# Nanobody side chains at a charged site on C. elegans F13C5.5

The site on F13C5.5, an uncharacterized Caenorhabditis elegans protein, posed a problem of mixed chemistry. Acidic and basic side chains lay close together beside a patch of hydrophobic residues, so a binder group that complemented one neighbour could repel the next.

Target sequence: EICPMDKHAICNTGHLSCTCSVSQEDEAPVPEISCNALIARDLETGNFPVVSVEFDLNNSAEALEEFPEDAFRDKISSSLRVDEEDVIVLRTSCVGTDDTLTIQFVILKKDTNSSALPFAIEDLIDAESIATRMKAMGHLSQIANLDVDTIEYTEELVDLEFEPSNLE

Starting nanobody, numbered sequentially rather than by an antibody scheme: QVQLQESGGGLVQPGGSLRLSCAASGFTFSRYWMSWVRQAPGKGLEVVSDISENGGNTDYADSVKGRFTISRDNAKNTLYLQMNSLKPEDTAVYYCAKYGYDSLTQFDSRGPGTQVTVSS

Predicted structure:
Amino acid sequence: EICPMDKHAICNTGHLSCTCSVSQEDEAPVPEISCNALIARDLETGNFPVVSVEFDLNNSAEALEEFPEDAFRDKISSSLRVDEEDVIVLRTSCVGTDDTLTIQFVILKKDTNSSALPFAIEDLIDAESIATRMKAMGHLSQIANLDVDTIEYTEELVDLEFEPSNLE
Amino acid sequence: QVQLQESGGGLVQPGGSLRLSCAASGFTFSRYWMSWVRQAPGKGLEVVSDISENGGNTDYADSVKGRFTISRDNAKNTLYLQMNSLKPEDTAVYYCAKYGYDSLTQFDSRGPGTQVTVSS
């Protein structure tokens, strides 16, 4: 399946109905990706909405030892025409029983004087708007070679537990 | 308060060249992504090319890749579009547009446009 590089493409939202990944027809081994290898990011929570991107690690072509945050921020900022410095990754969460990696981030408004958590809601670009725009884009079915499963927003940053898959 | 003024359009024969300019004022030009957008007769708006704040990232519609070059001069607050190998299908009103930051990939300002007509 070929995903067009058209900045005007509209993809179906929800599940990845417009994918840029090549389906693997082979019975390739499932990567032994363990949440234990990921470095948790868990910045102090605040009362502000965030964008959540879920990745399905079962289809990863590489063992994931560290989330490629720079590639993630680069793709988000270039896609949304914002400054990479304003894309702030707040949390990484990995649920080993589902092989699901969740990344939570916000985007600061331009000329924000905010320098530390918790961010004021008025200093953040509206998370629902970000999630809606990202879902409408056809080229965000894969970020940093990881398959995007879900893009949503939450009304509050929830405390996420980082549960390494090998520590029950 | 944001002011964008295009110039450099005109009538040109197929295969010719034009260079469009856009003078910007009323905002900090160097801090925003900028775009050239065109509207052909009877058609909707098409983003022709985008350029990042410092010019380090550019993007082009497939229909103009290799023929058009976007650039900016932040010291002069000016956006440019060099158009080479022009075709009749490039006939359109060309607008200089500023991306809104908080409106995500939506333009918040554009100029009045400059007509480019490619005809024999």

In the starting design, the nanobody's Trp33, Asp50, Asp59 and Tyr99 surrounded target Arg81. CDR1 lay against target Lys110 and Asp111, while CDR3 reached the hydrophobic Leu80, Ile125 and Ile130. All structures and outcomes here were computed, and none was measured in a laboratory. Each candidate was compared with its parent, the best design up to that point.

## 1. Y101W

The CDR3 mutation Y101W left predicted affinity about the same. Tyr101 had touched target Val82, Asp83, Lys109, Lys110 and Ile125, and hydrogen-bonded to Asp86 and the Asp83 backbone. Tryptophan, larger and without a hydroxyl, kept only the contacts with the two lysines. Gains elsewhere, including a hydrogen bond from binder Trp33 to the target's Val82 backbone, may have offset the loss. The parent was retained.

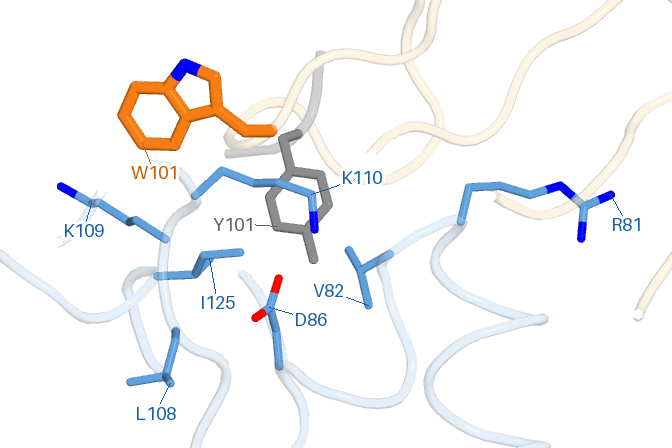
Y101W with target residues including Asp86, Lys109 and Lys110, showing the old side chain in gray, the new in orange and the target in blue. Throughout, dashed lines are the polar contacts of just the one model drawn; the text follows the consensus of the predictions, so the two can differ.

## 2. N57R

With N57R in CDR2, predicted binding was essentially unchanged. Asn57 had made no consistent contact with the target. Arginine reached target Ser78 and hydrogen-bonded to it, but also came near the positive charge of Lys75, and binder Asp59 lost its salt bridge to target Arg81. These effects plausibly cancelled, and the mutation was not kept.

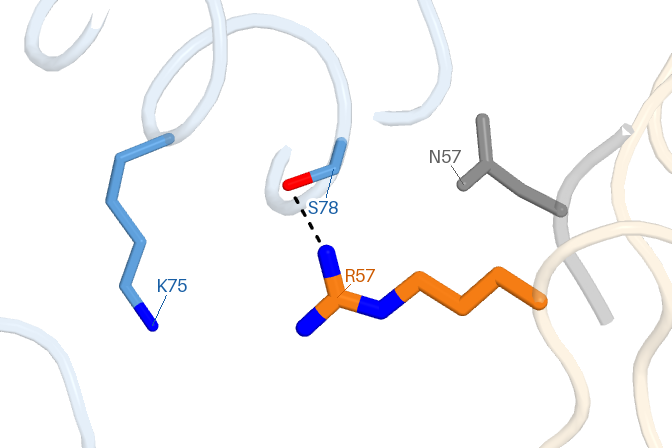
N57R beside target Lys75 and Ser78.

## 3. W33Y

W33Y, in CDR1, was predicted to diminish binding severely. Trp33 had rested against target Arg81, and a broad indole ring generally makes a good partner for arginine. The tyrosine variant could not be placed reliably on the target, so there were no new contacts to compare. The smaller ring may have supported Arg81 too poorly. Trp33 stayed.

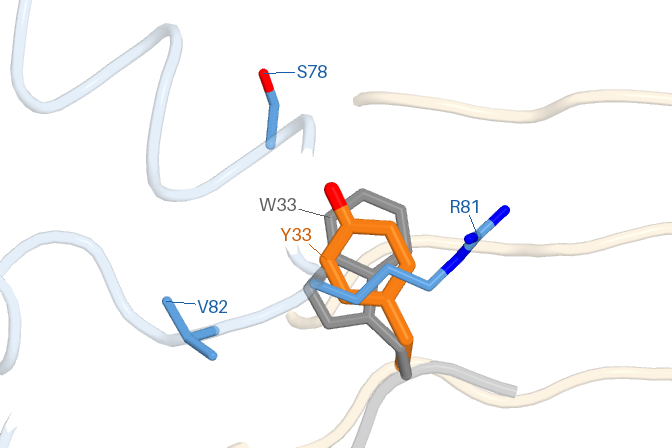
W33Y with target Ser78, Arg81 and Val82.

## 4. N57K

Predicted affinity increased with N57K. Where asparagine had lacked a steady partner, lysine formed a salt bridge with target Asp74. Positive charge alone did not appear to be enough, since arginine here had found Ser78 and Lys75 instead. The benefit more likely came from placing that charge against a carboxylate without disturbing other contacts. This candidate became the parent.

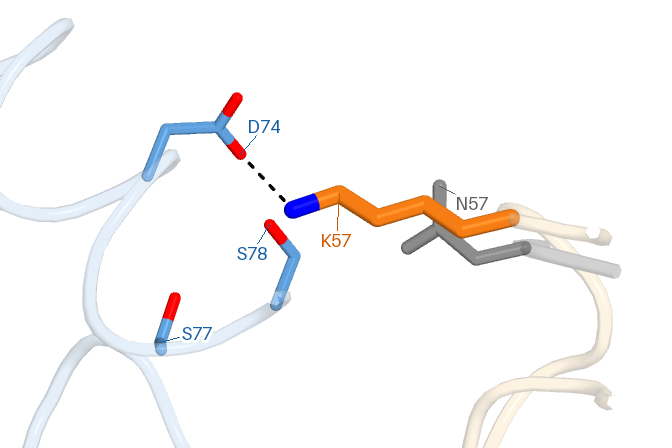
N57K near target Asp74, Ser77 and Ser78.

## 5. R31M

The CDR1 mutation R31M made neither a better nor a poorer predicted binder. Arg31 had formed a salt bridge with target Asp111 and a backbone hydrogen bond to Lys110, while lying against that like-charged lysine. Methionine kept only the side-by-side contact with Lys110. Removing an attraction and a repulsion together may have been an even trade, although contacts also changed elsewhere. The parent kept Arg31.

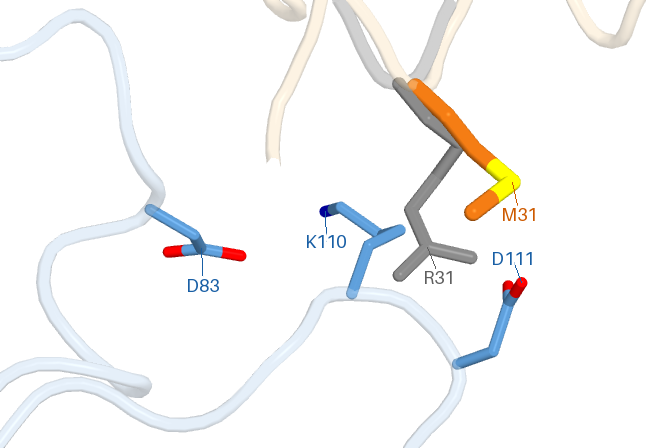
R31M with target Asp83, Lys110 and Asp111.

## 6. Y101E

Y101E was expected to reduce affinity. Glutamate touched target Lys109 and Lys110 and hydrogen-bonded to the Lys110 backbone, but formed no salt bridge with either. It gave up tyrosine's contacts with Val82 and Ile125 and the hydrogen bonds to Asp83 and Asp86. Tryptophan had lost those too without a net penalty, which suggested that the cost lay in losing the aromatic ring or in bringing negative charge near the target's aspartates. The mutation was dropped.

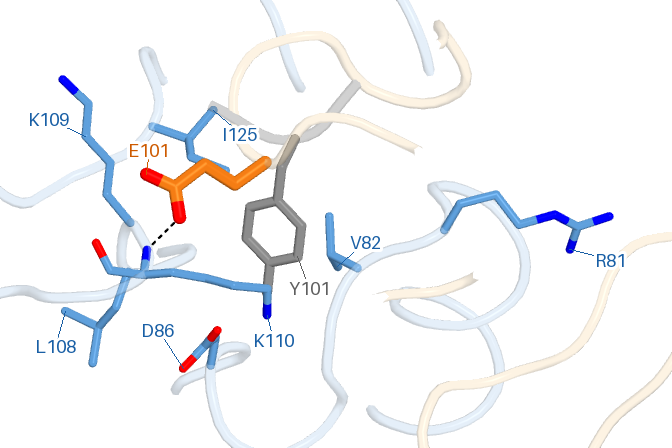
Y101E among target residues including Val82, Asp86, Lys109, Lys110 and Ile125.

## 7. R31W

R31W was predicted to boost binding greatly. Tryptophan lay against both target Lys110 and Asp111, giving up arginine's salt bridge and backbone hydrogen bond but removing its repulsion. Elsewhere, binder Asp102 gained a salt bridge with target Lys109. Methionine had also removed the repulsion, to no net effect, so the large ring's coverage of both residues was the likelier source of the gain. Trp31 joined Lys57 in the new parent.

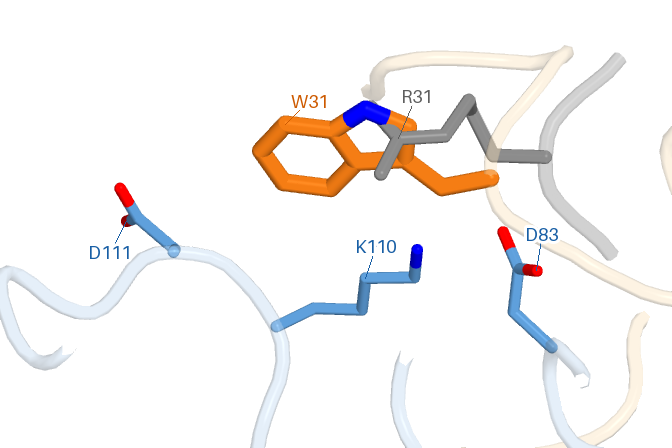
R31W beside target Asp83, Lys110 and Asp111.

## 8. E53D

Predicted affinity held steady with E53D in CDR2. Glu53 had touched target Asp83 despite their shared negative charge. The shorter aspartate lost that contact yet remained close to Asp83, so the repulsion presumably persisted. The parent was unchanged.

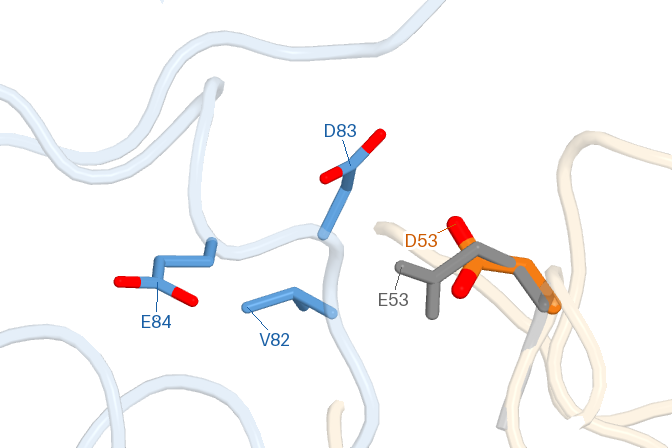
E53D with target Val82, Asp83 and Glu84.

## 9. E53Y

E53Y also had little effect on predicted binding. Tyrosine removed the like-charge pairing, stayed against target Asp83 and hydrogen-bonded to it. However, two salt bridges disappeared, from binder Asp59 to target Arg81 and from binder Asp102 to target Lys109. Those losses may have absorbed any local benefit, and the mutation was not carried forward.

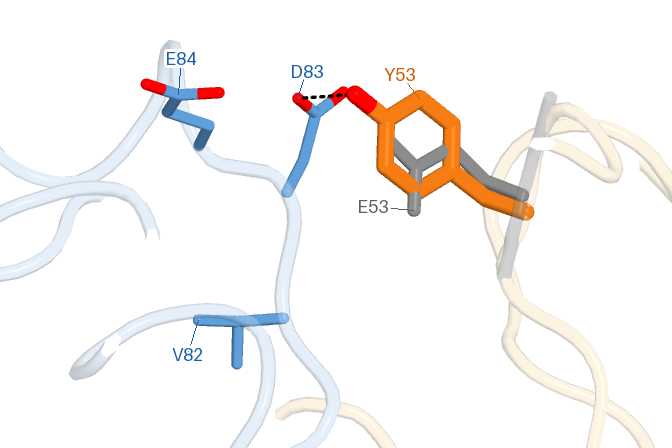
E53Y near target Val82, Asp83 and Glu84.

## 10. E53T and Y101F

Together, E53T and Y101F gave a predicted affinity similar to the parent's. Threonine replaced the repulsion at target Asp83 with a hydrogen bond. Phenylalanine, lacking the hydroxyl, lost tyrosine's bonds to Asp83 and Asp86, and in a shifted binding pose it settled against target Leu80, Ile125, Ile130 and Arg133. The CDR3 backbone made new hydrogen bonds to Arg133. This looked like an exchange of one arrangement for a comparable one, and the separate effects of the mutations could not be resolved. Neither was kept.

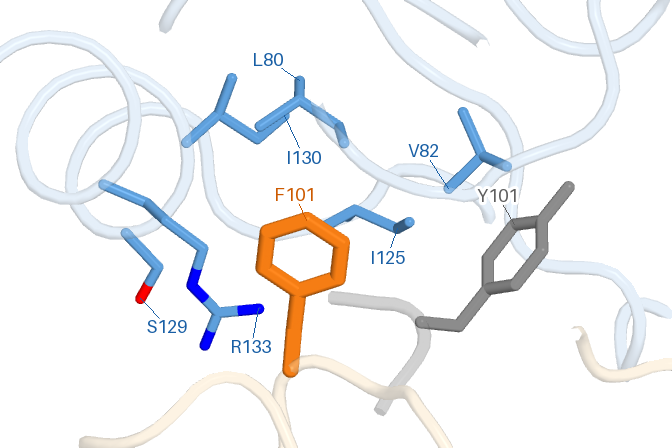
Y101F, with the old binder laid onto the new pose, near target residues including Leu80, Ile125, Ile130 and Arg133.

## 11. E53S and T105Y

The candidate combining E53S with T105Y was a better predicted binder. Serine hydrogen-bonded to target Asp83 where glutamate had brought a like charge. In CDR3, Thr105 had touched target Leu80 and Arg133 and hydrogen-bonded to the latter. Tyr105 instead lay against Leu80, Arg81 and Met137, with a backbone-to-backbone hydrogen bond to Leu80. Binder Leu104 also gained contacts with target Leu80 and Ser129.

Both charge relief and fuller coverage of the hydrophobic patch could have helped, but neither mutation was tested alone, so the credit belonged to the pair. Both entered the parent.

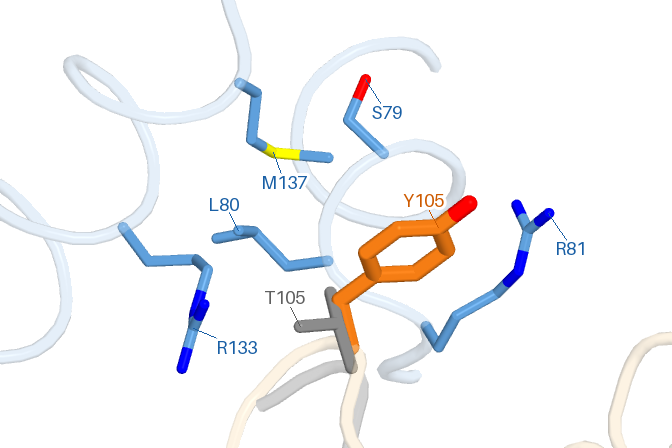
T105Y with target Ser79, Leu80, Arg81, Arg133 and Met137.

## 12. K57H

K57H brought no appreciable change in predicted affinity. Histidine exchanged lysine's salt bridge with target Asp74 for a hydrogen bond to the same residue. Given that neither asparagine nor arginine had engaged Asp74, reaching that carboxylate seemed to matter more than the type of bond. Lys57 was retained.

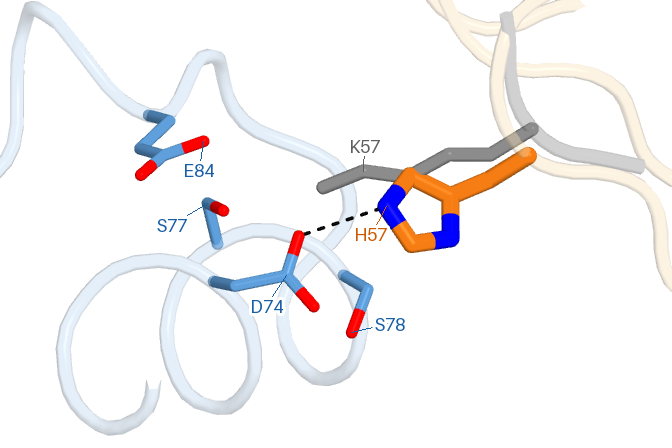
K57H near target Asp74, Ser77, Ser78 and Glu84.

## 13. S53Y

S53Y was expected neither to enhance nor to reduce affinity. Tyrosine preserved serine's hydrogen bond to target Asp83 and also rested against that residue, while binder Leu104 lost its packing against target Arg133. The position apparently had room for a ring but gained little from one. Ser53 stayed.

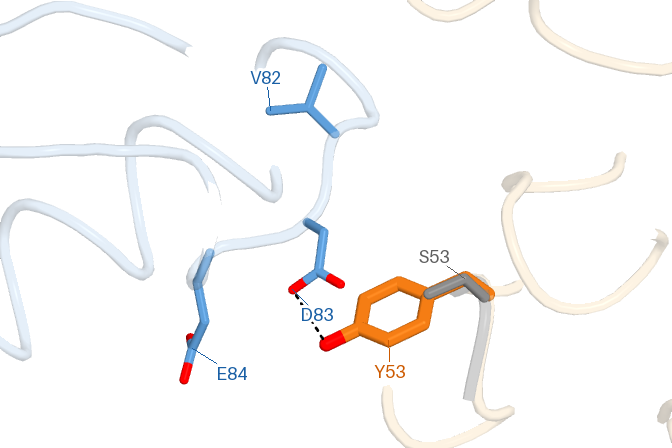
S53Y beside target Val82, Asp83 and Glu84.

## 14. W31Y

With W31Y, predicted binding remained level with the parent's. Tyrosine covered target Lys110 and Asp111 as tryptophan had, and added a hydrogen bond to Asp111 without evident benefit. This supported the inference that an aromatic face across both residues was the useful feature. Trp31 was kept.

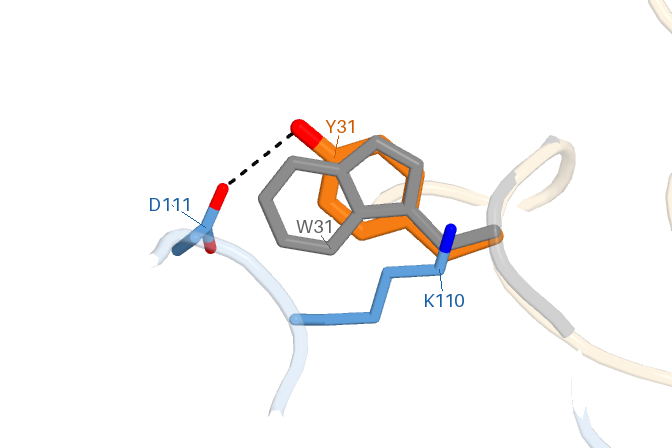
W31Y with target Lys110 and Asp111.

## The best design and what the predictions favored

Candidate 11 was the best overall. It carried R31W, E53S, N57K and T105Y, its interface was modelled with confidence, and its predicted affinity was far higher than that of the starting design.

Final sequence: QVQLQESGGGLVQPGGSLRLSCAASGFTFSWYWMSWVRQAPGKGLEVVSDISSNGGKTDYADSVKGRFTISRDNAKNTLYLQMNSLKPEDTAVYYCAKYGYDSLYQFDSRGPGTQVTVSS

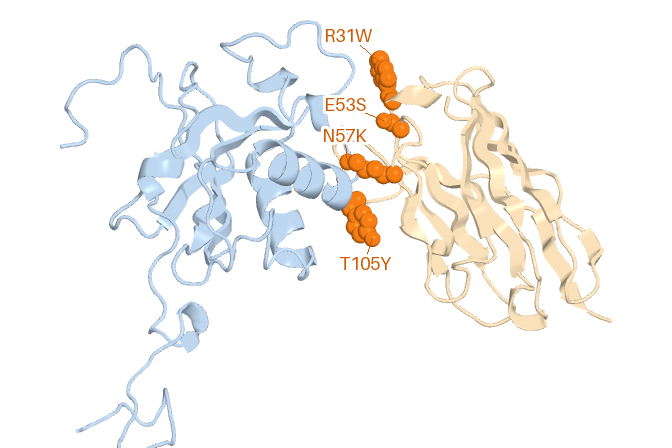
The whole final complex, with the target in pale blue, the binder in pale orange and the side chains changed by R31W, E53S, N57K and T105Y as orange spheres.

The predictions favored keeping target Arg81 enclosed by binder Trp33, Tyr99, Asp50 and Asp59. Of these, only Trp33 was varied, and even tyrosine was a very poor substitute. At binder position 31 they favored an aromatic ring, tryptophan or tyrosine, across target Lys110 and Asp111. At position 57 they favored a side chain that engaged target Asp74, as lysine and histidine did.

In CDR3, position 101 was best kept aromatic, with tyrosine providing hydrogen bonds to target Asp86 and the Asp83 backbone. Leu104, never varied, covered the hydrophobic patch alongside Tyr105. That tyrosine was favored in combination with a neutral hydrogen-bond donor at position 53, either serine or tyrosine, facing target Asp83.

The changes to avoid were shrinking Trp33 to tyrosine and placing glutamate at 101. Arginine at 31 or 57 sat beside a target lysine and fell short of the best alternatives, suggesting that charge suited this site best where it met an opposite charge with no like charge close by.